A phenylalanine on a short stretch of the target's sequence lay at the centre of the site, with side chains from the second and third helices of a 68-residue minibinder gathered around its ring. The target was an FeS cluster biogenesis domain-containing protein from Paenibacillaceae. All structures and binding outcomes here were computed, not measured.

Target sequence: MKITLDATAKKLIDHKLASQAGLLRLVYDTENCGCGMSGVPVLNIVSEPGPYDIPMDNEAYPFWIDKMQAVFFEEELSLKGEEPTGTFRLDGLSQFYKSNIPLVDRR

Starting binder: QDPLIAFLANISDEDITEDIFQLSIQQYHALRRRLNRMPESQRAELLRQKDRIHGKMWRFQKRKYLGQ

Each round made substitutions in the baseline, the best binder so far.

In the first round, Arg32 to Asn with His54 to Met was predicted to be roughly affinity-neutral, and was not kept. Asn32 still hydrogen-bonded to target Gln95 and Phe96. Met54 lay against target Tyr28 and the central Phe72 but lacked the histidine's hydrogen bonds, and the binder shifted away from target Val71.

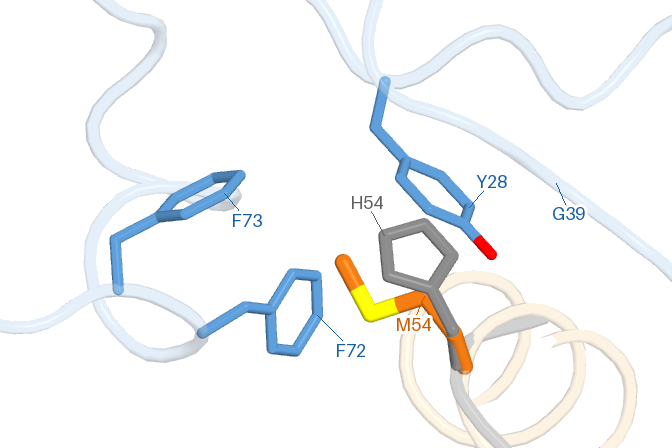
His54 to Met near target Tyr28 and Phe72, with the old binder overlaid on the new pose (old side chain gray, new orange, target residues blue). Throughout, dashed lines are the polar contacts of just the one model drawn; the description keeps to bonds found in a majority of the models.

A variant combining Tyr28 to Phe and Asp51 to Asn was predicted to bind far less tightly than the baseline. Phe28 still met target Phe72, and Asn51 still bonded to target Ser38. Binder Arg32 switched backbone partners and Leu66 left target Met68, but the contacts did not clearly explain so large a loss.

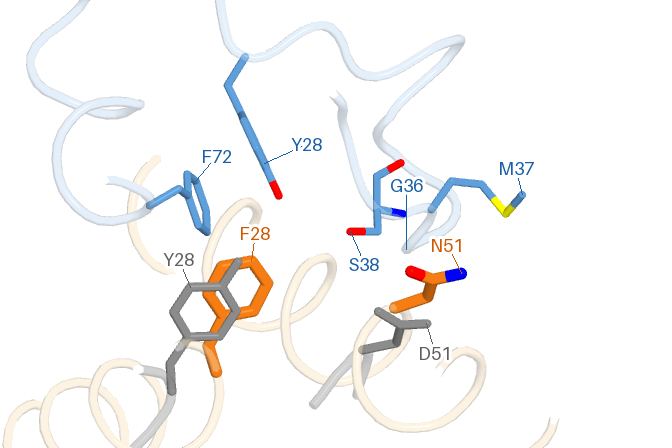
Asp51 to Asn and Tyr28 to Phe, with target Met37, Ser38 and Phe72.

With Tyr28 to Glu and His29 to Asn, modelled binding dropped steeply, and no reliable arrangement of the complex emerged. Both original rings had rested on target Phe72, and smaller polar groups probably covered it poorly.

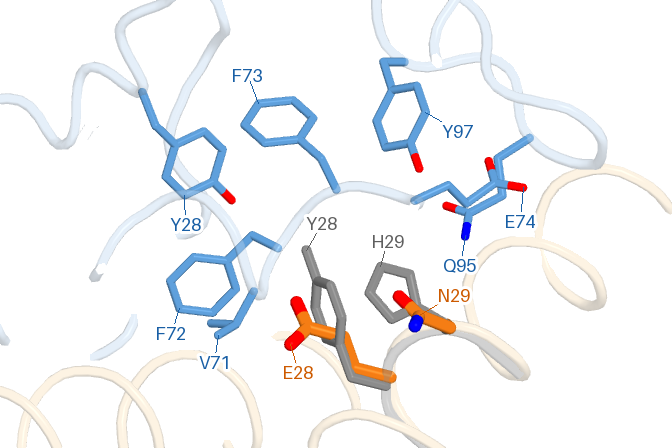
His29 to Asn and Tyr28 to Glu, overlaid on the earlier pose near target Val71, Phe72 and Phe73.

When Phe21 to Val was modelled, the complex was destabilized. The phenylalanine had reached target Val71, whereas valine, though also hydrophobic, seemed too short to stay in contact.

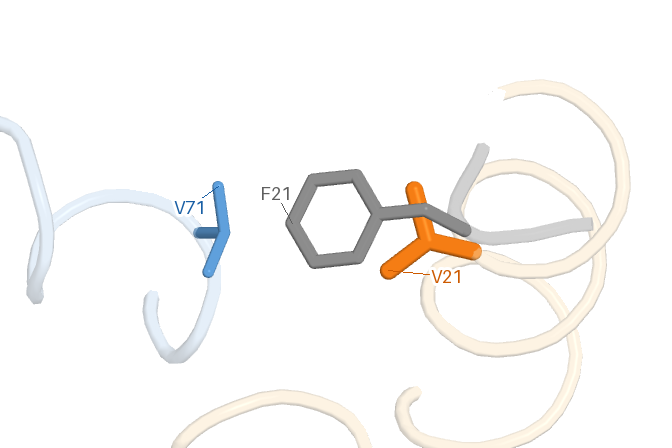
Phe21 to Val beside target Val71.

With Gly55 to Asp, the target was expected to be held more tightly, and this variant became the baseline. Glycine had only grazed target Gly36. Aspartate rested against target Met37, suggesting that a side chain here helped support the loop.

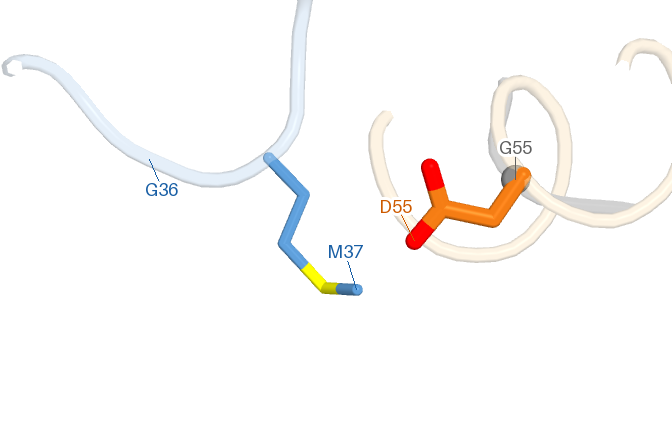
Gly55 to Asp beside target Gly36 and Met37.

Asp51 to Asn alone was computed to be about affinity-neutral and was set aside. Acid and amide both hydrogen-bonded to target Ser38, so the charge appeared dispensable.

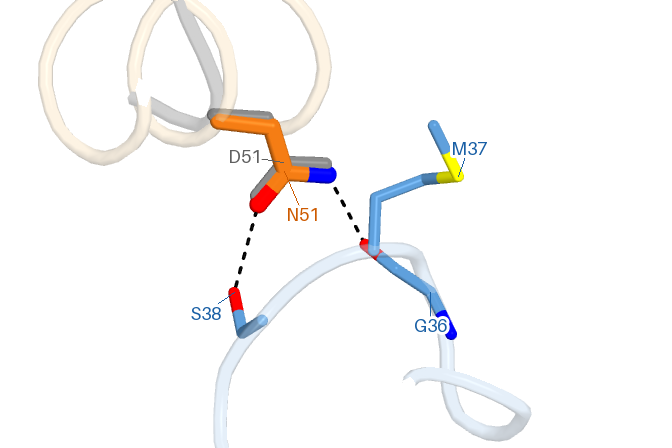
Asp51 to Asn beside target Gly36, Met37 and Ser38.

The His54 to Glu variant was predicted to bind more tightly and was carried forward. Glutamate preserved the hydrogen bond to target Tyr28 and the contact with Phe72, and added a bond to the backbone of target Gly39. A carboxylate readily accepts hydrogen bonds from both hydroxyls and backbone amides, which may explain the gain.

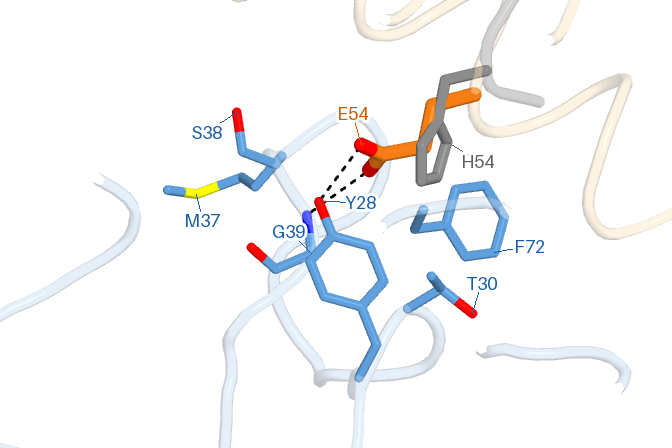
His54 to Glu among target Tyr28, Gly39 and Phe72.

After Ile25 to Phe and Lys50 to Met, predicted binding fell sharply, and the binder could not be placed with confidence. Ile25 had touched target Val71, and Lys50 had bonded to target Ser38. Crowding by the ring or loss of the amine could have contributed.

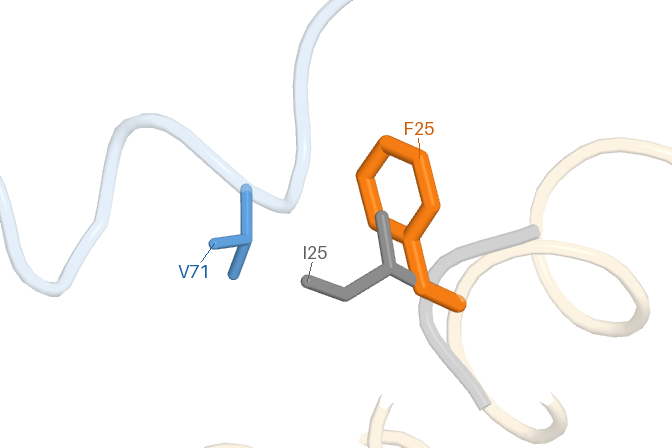
Ile25 to Phe beside target Val71.

Modelling Gln61 to Phe greatly destabilized the complex and left its geometry uncertain. Glutamine had lain against target Met68 and hydrogen-bonded to its backbone. The bulky ring could not supply that bond and perhaps did not fit.

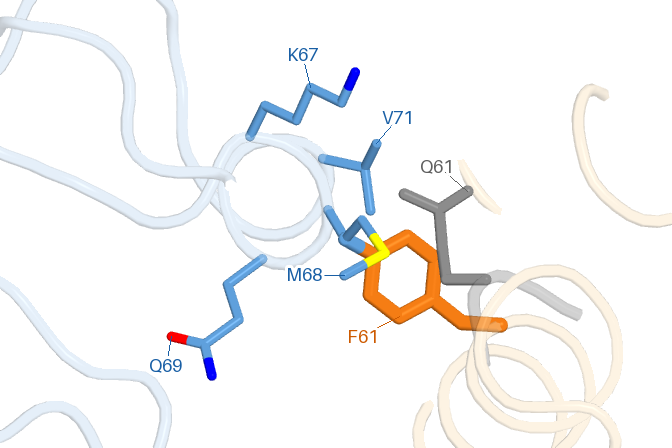
Gln61 to Phe near target Lys67, Met68 and Val71.

His29 to Phe was expected to weaken the hold on the target. The new ring kept the contacts with target Phe72 and Phe73 but lost the bond to the Val71 backbone. Histidine's polar nitrogen apparently mattered as well as its flat shape.

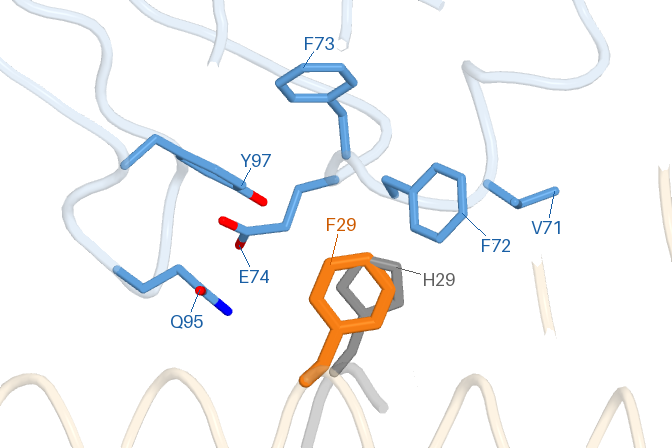
His29 to Phe near target Val71, Phe72 and Phe73.

Arg32 to Thr reduced predicted affinity. Arginine had bonded to target Gln95 and extended to Tyr97, while the short threonine only touched Gln95. Farther away, binder Lys62 lost its salt bridge with target Glu31.

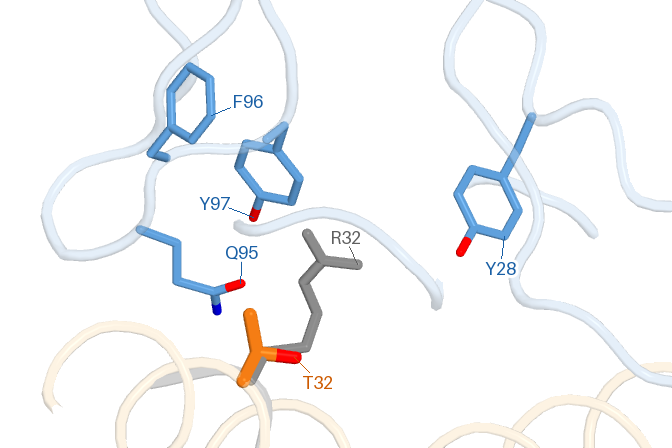
Arg32 to Thr near target Gln95, Phe96 and Tyr97.

The binder's Tyr28 to Met variant was computed to bind far less tightly. Methionine still touched target Phe72, but the hydrogen bond to target Tyr28 disappeared, and binder His29 lost contact with Phe72. A flexible chain may have been a poor replacement for a rigid ring in this aromatic cluster.

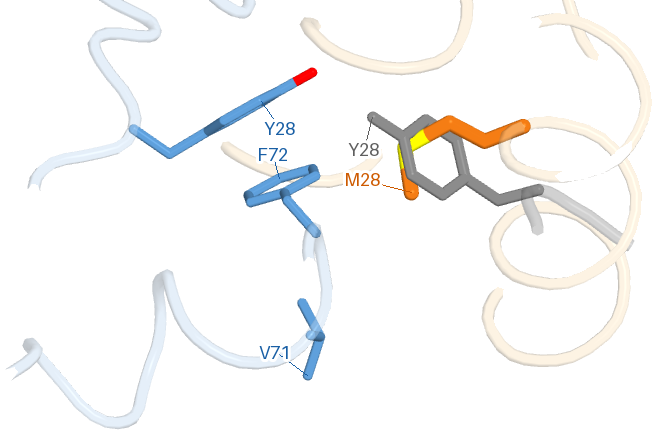
Binder Tyr28 to Met near target Tyr28, Val71 and Phe72.

With Leu47 to Ser and Gln61 to Met, modelled binding declined. Leucine had only brushed target Ser38, and serine made no lasting contact. Met61 touched target Met68 and Val71 but gave up the backbone hydrogen bond, a plausible cost that this pairing could not isolate.

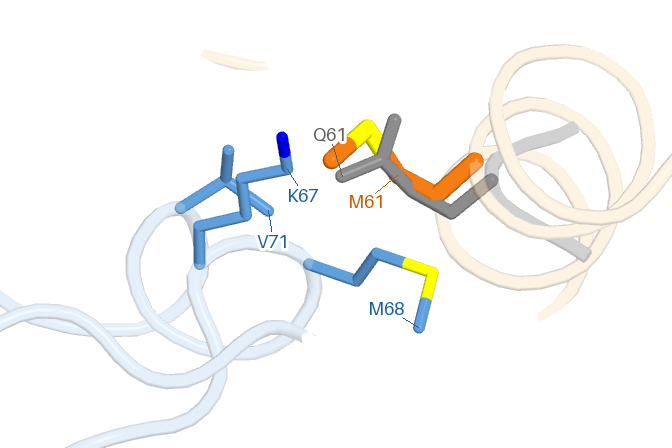
Gln61 to Met near target Lys67, Met68 and Val71.

When Arg32 to Glu and Leu66 to Phe were modelled together, the complex was strongly destabilized. Phe66 retained leucine's contacts with target Tyr52 and Met68. Glu32, like threonine before it, lost the bond to target Gln95 and the reach to Tyr97, although either substitution could have done harm.

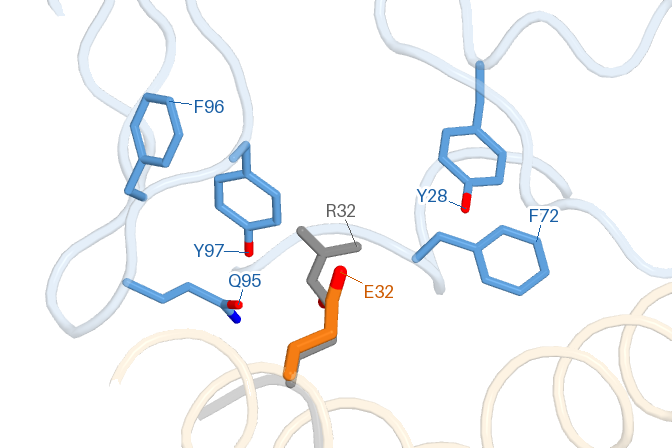
Arg32 to Glu near target Gln95, Phe96 and Tyr97.

Tyr28 to Phe with Asn36 to Gln was expected to hold the target more tightly, and both entered the baseline. Phe28 stayed on target Phe72 without the bond to target Tyr28, suggesting that the ring mattered more than the hydroxyl. Gln36 kept the bond to the target's Phe96 backbone, while binder His29 and Arg33 gained contacts with target Gln95. Neither substitution could be credited alone, and Phe28 had fared badly earlier with another partner and baseline.

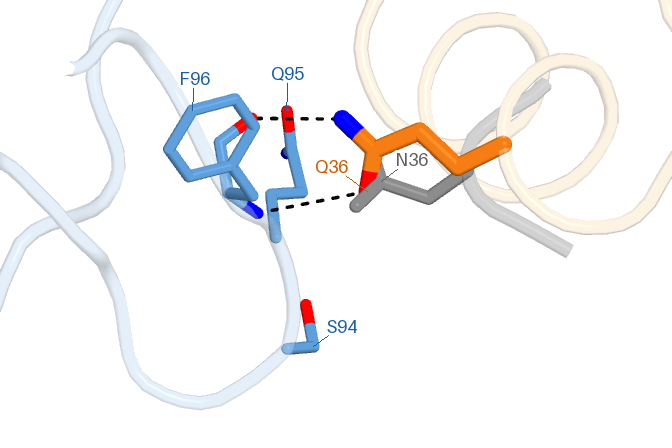
Asn36 to Gln beside target Ser94, Gln95 and Phe96.

Tyr65 to Ser was an affinity-reducing change in the prediction. Tyrosine had spread across target Tyr52, Lys67 and Met68, whereas serine scarcely reached Met68 and presumably left that surface uncovered.

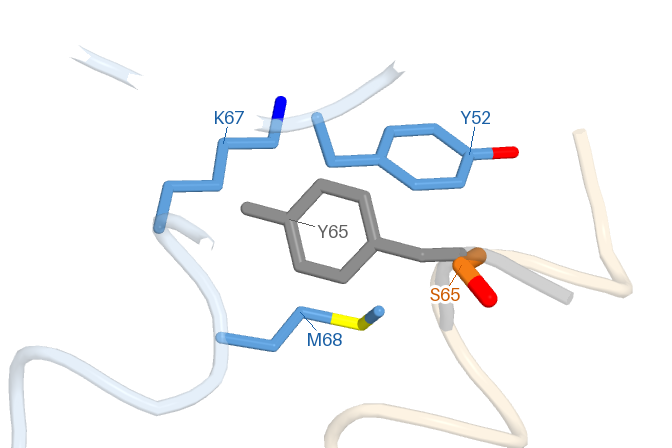
Tyr65 to Ser near target Tyr52, Lys67 and Met68.

Asp51 to Asn, repeated on the newer baseline, was predicted to bind about as tightly and again was not kept. The side chain still bonded to target Ser38, while its backbone partner changed from Ser38 to Gly36, apparently an even exchange.

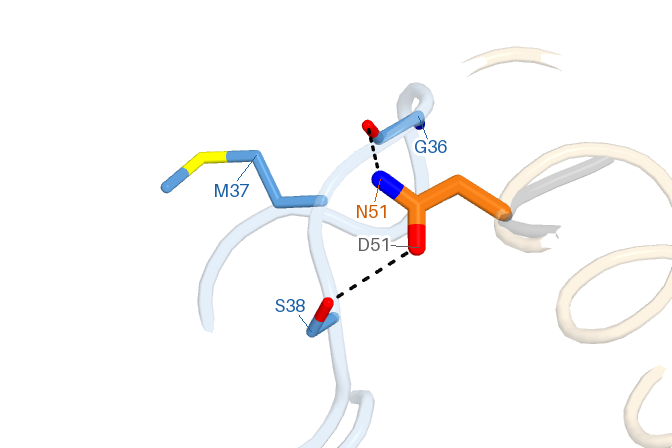
Asp51 to Asn with target Gly36, Met37 and Ser38.

With Gln36 to Ile and Tyr65 to Val, computed binding dropped greatly. Ile36 touched target Phe96 without bonding to its backbone, and Val65 lost both the contact with target Lys67 and a backbone hydrogen bond to target Tyr52. Both losses may have contributed.

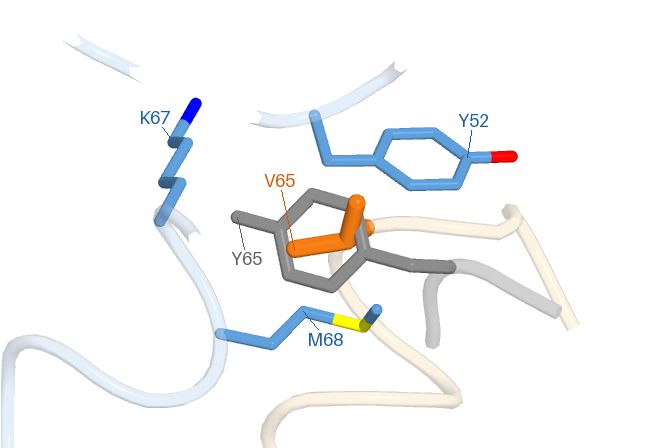
Tyr65 to Val near target Tyr52, Lys67 and Met68.

The best design overall carried Tyr28 to Phe, Asn36 to Gln, His54 to Glu and Gly55 to Asp. It was predicted to bind far better than the starting binder, with a confidently modelled interface.

Final binder: QDPLIAFLANISDEDITEDIFQLSIQQFHALRRRLQRMPESQRAELLRQKDRIEDKMWRFQKRKYLGQ

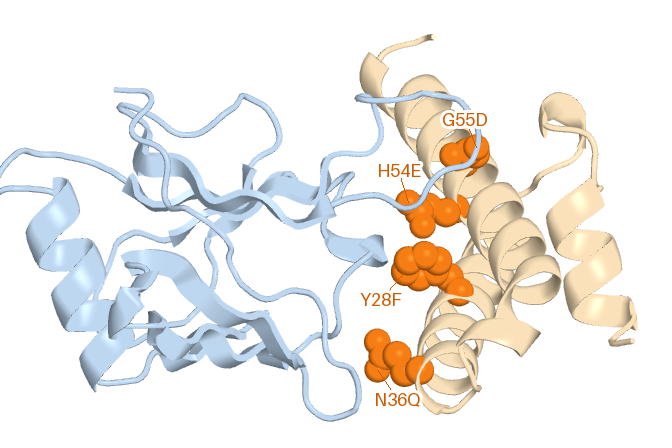
The final complex, with the target pale blue, the binder pale orange and the substituted side chains as orange spheres.

The predictions favored a binder that enclosed target Val71 and Phe72 with Phe21, Ile25, an aromatic ring at 28, His29, Met57 and Trp58, although the latter two were never varied. Around this core they favored polar side chains able to reach the target's loops: Arg32 and an amide at 36 for target Gln95 to Tyr97, Asp or Asn at 51 with Glu54 and Asp55 for target Gly36 to Gly39, and Gln61 for the target's Met68 backbone. Binder Tyr65 provided a broad contact beside target Tyr52. The changes to avoid, on these predictions, were replacing the rings at binder positions 21, 28 and 65 with nonaromatic groups, and exchanging the hydrogen-bonding side chains at 29 and 61 for purely hydrophobic ones.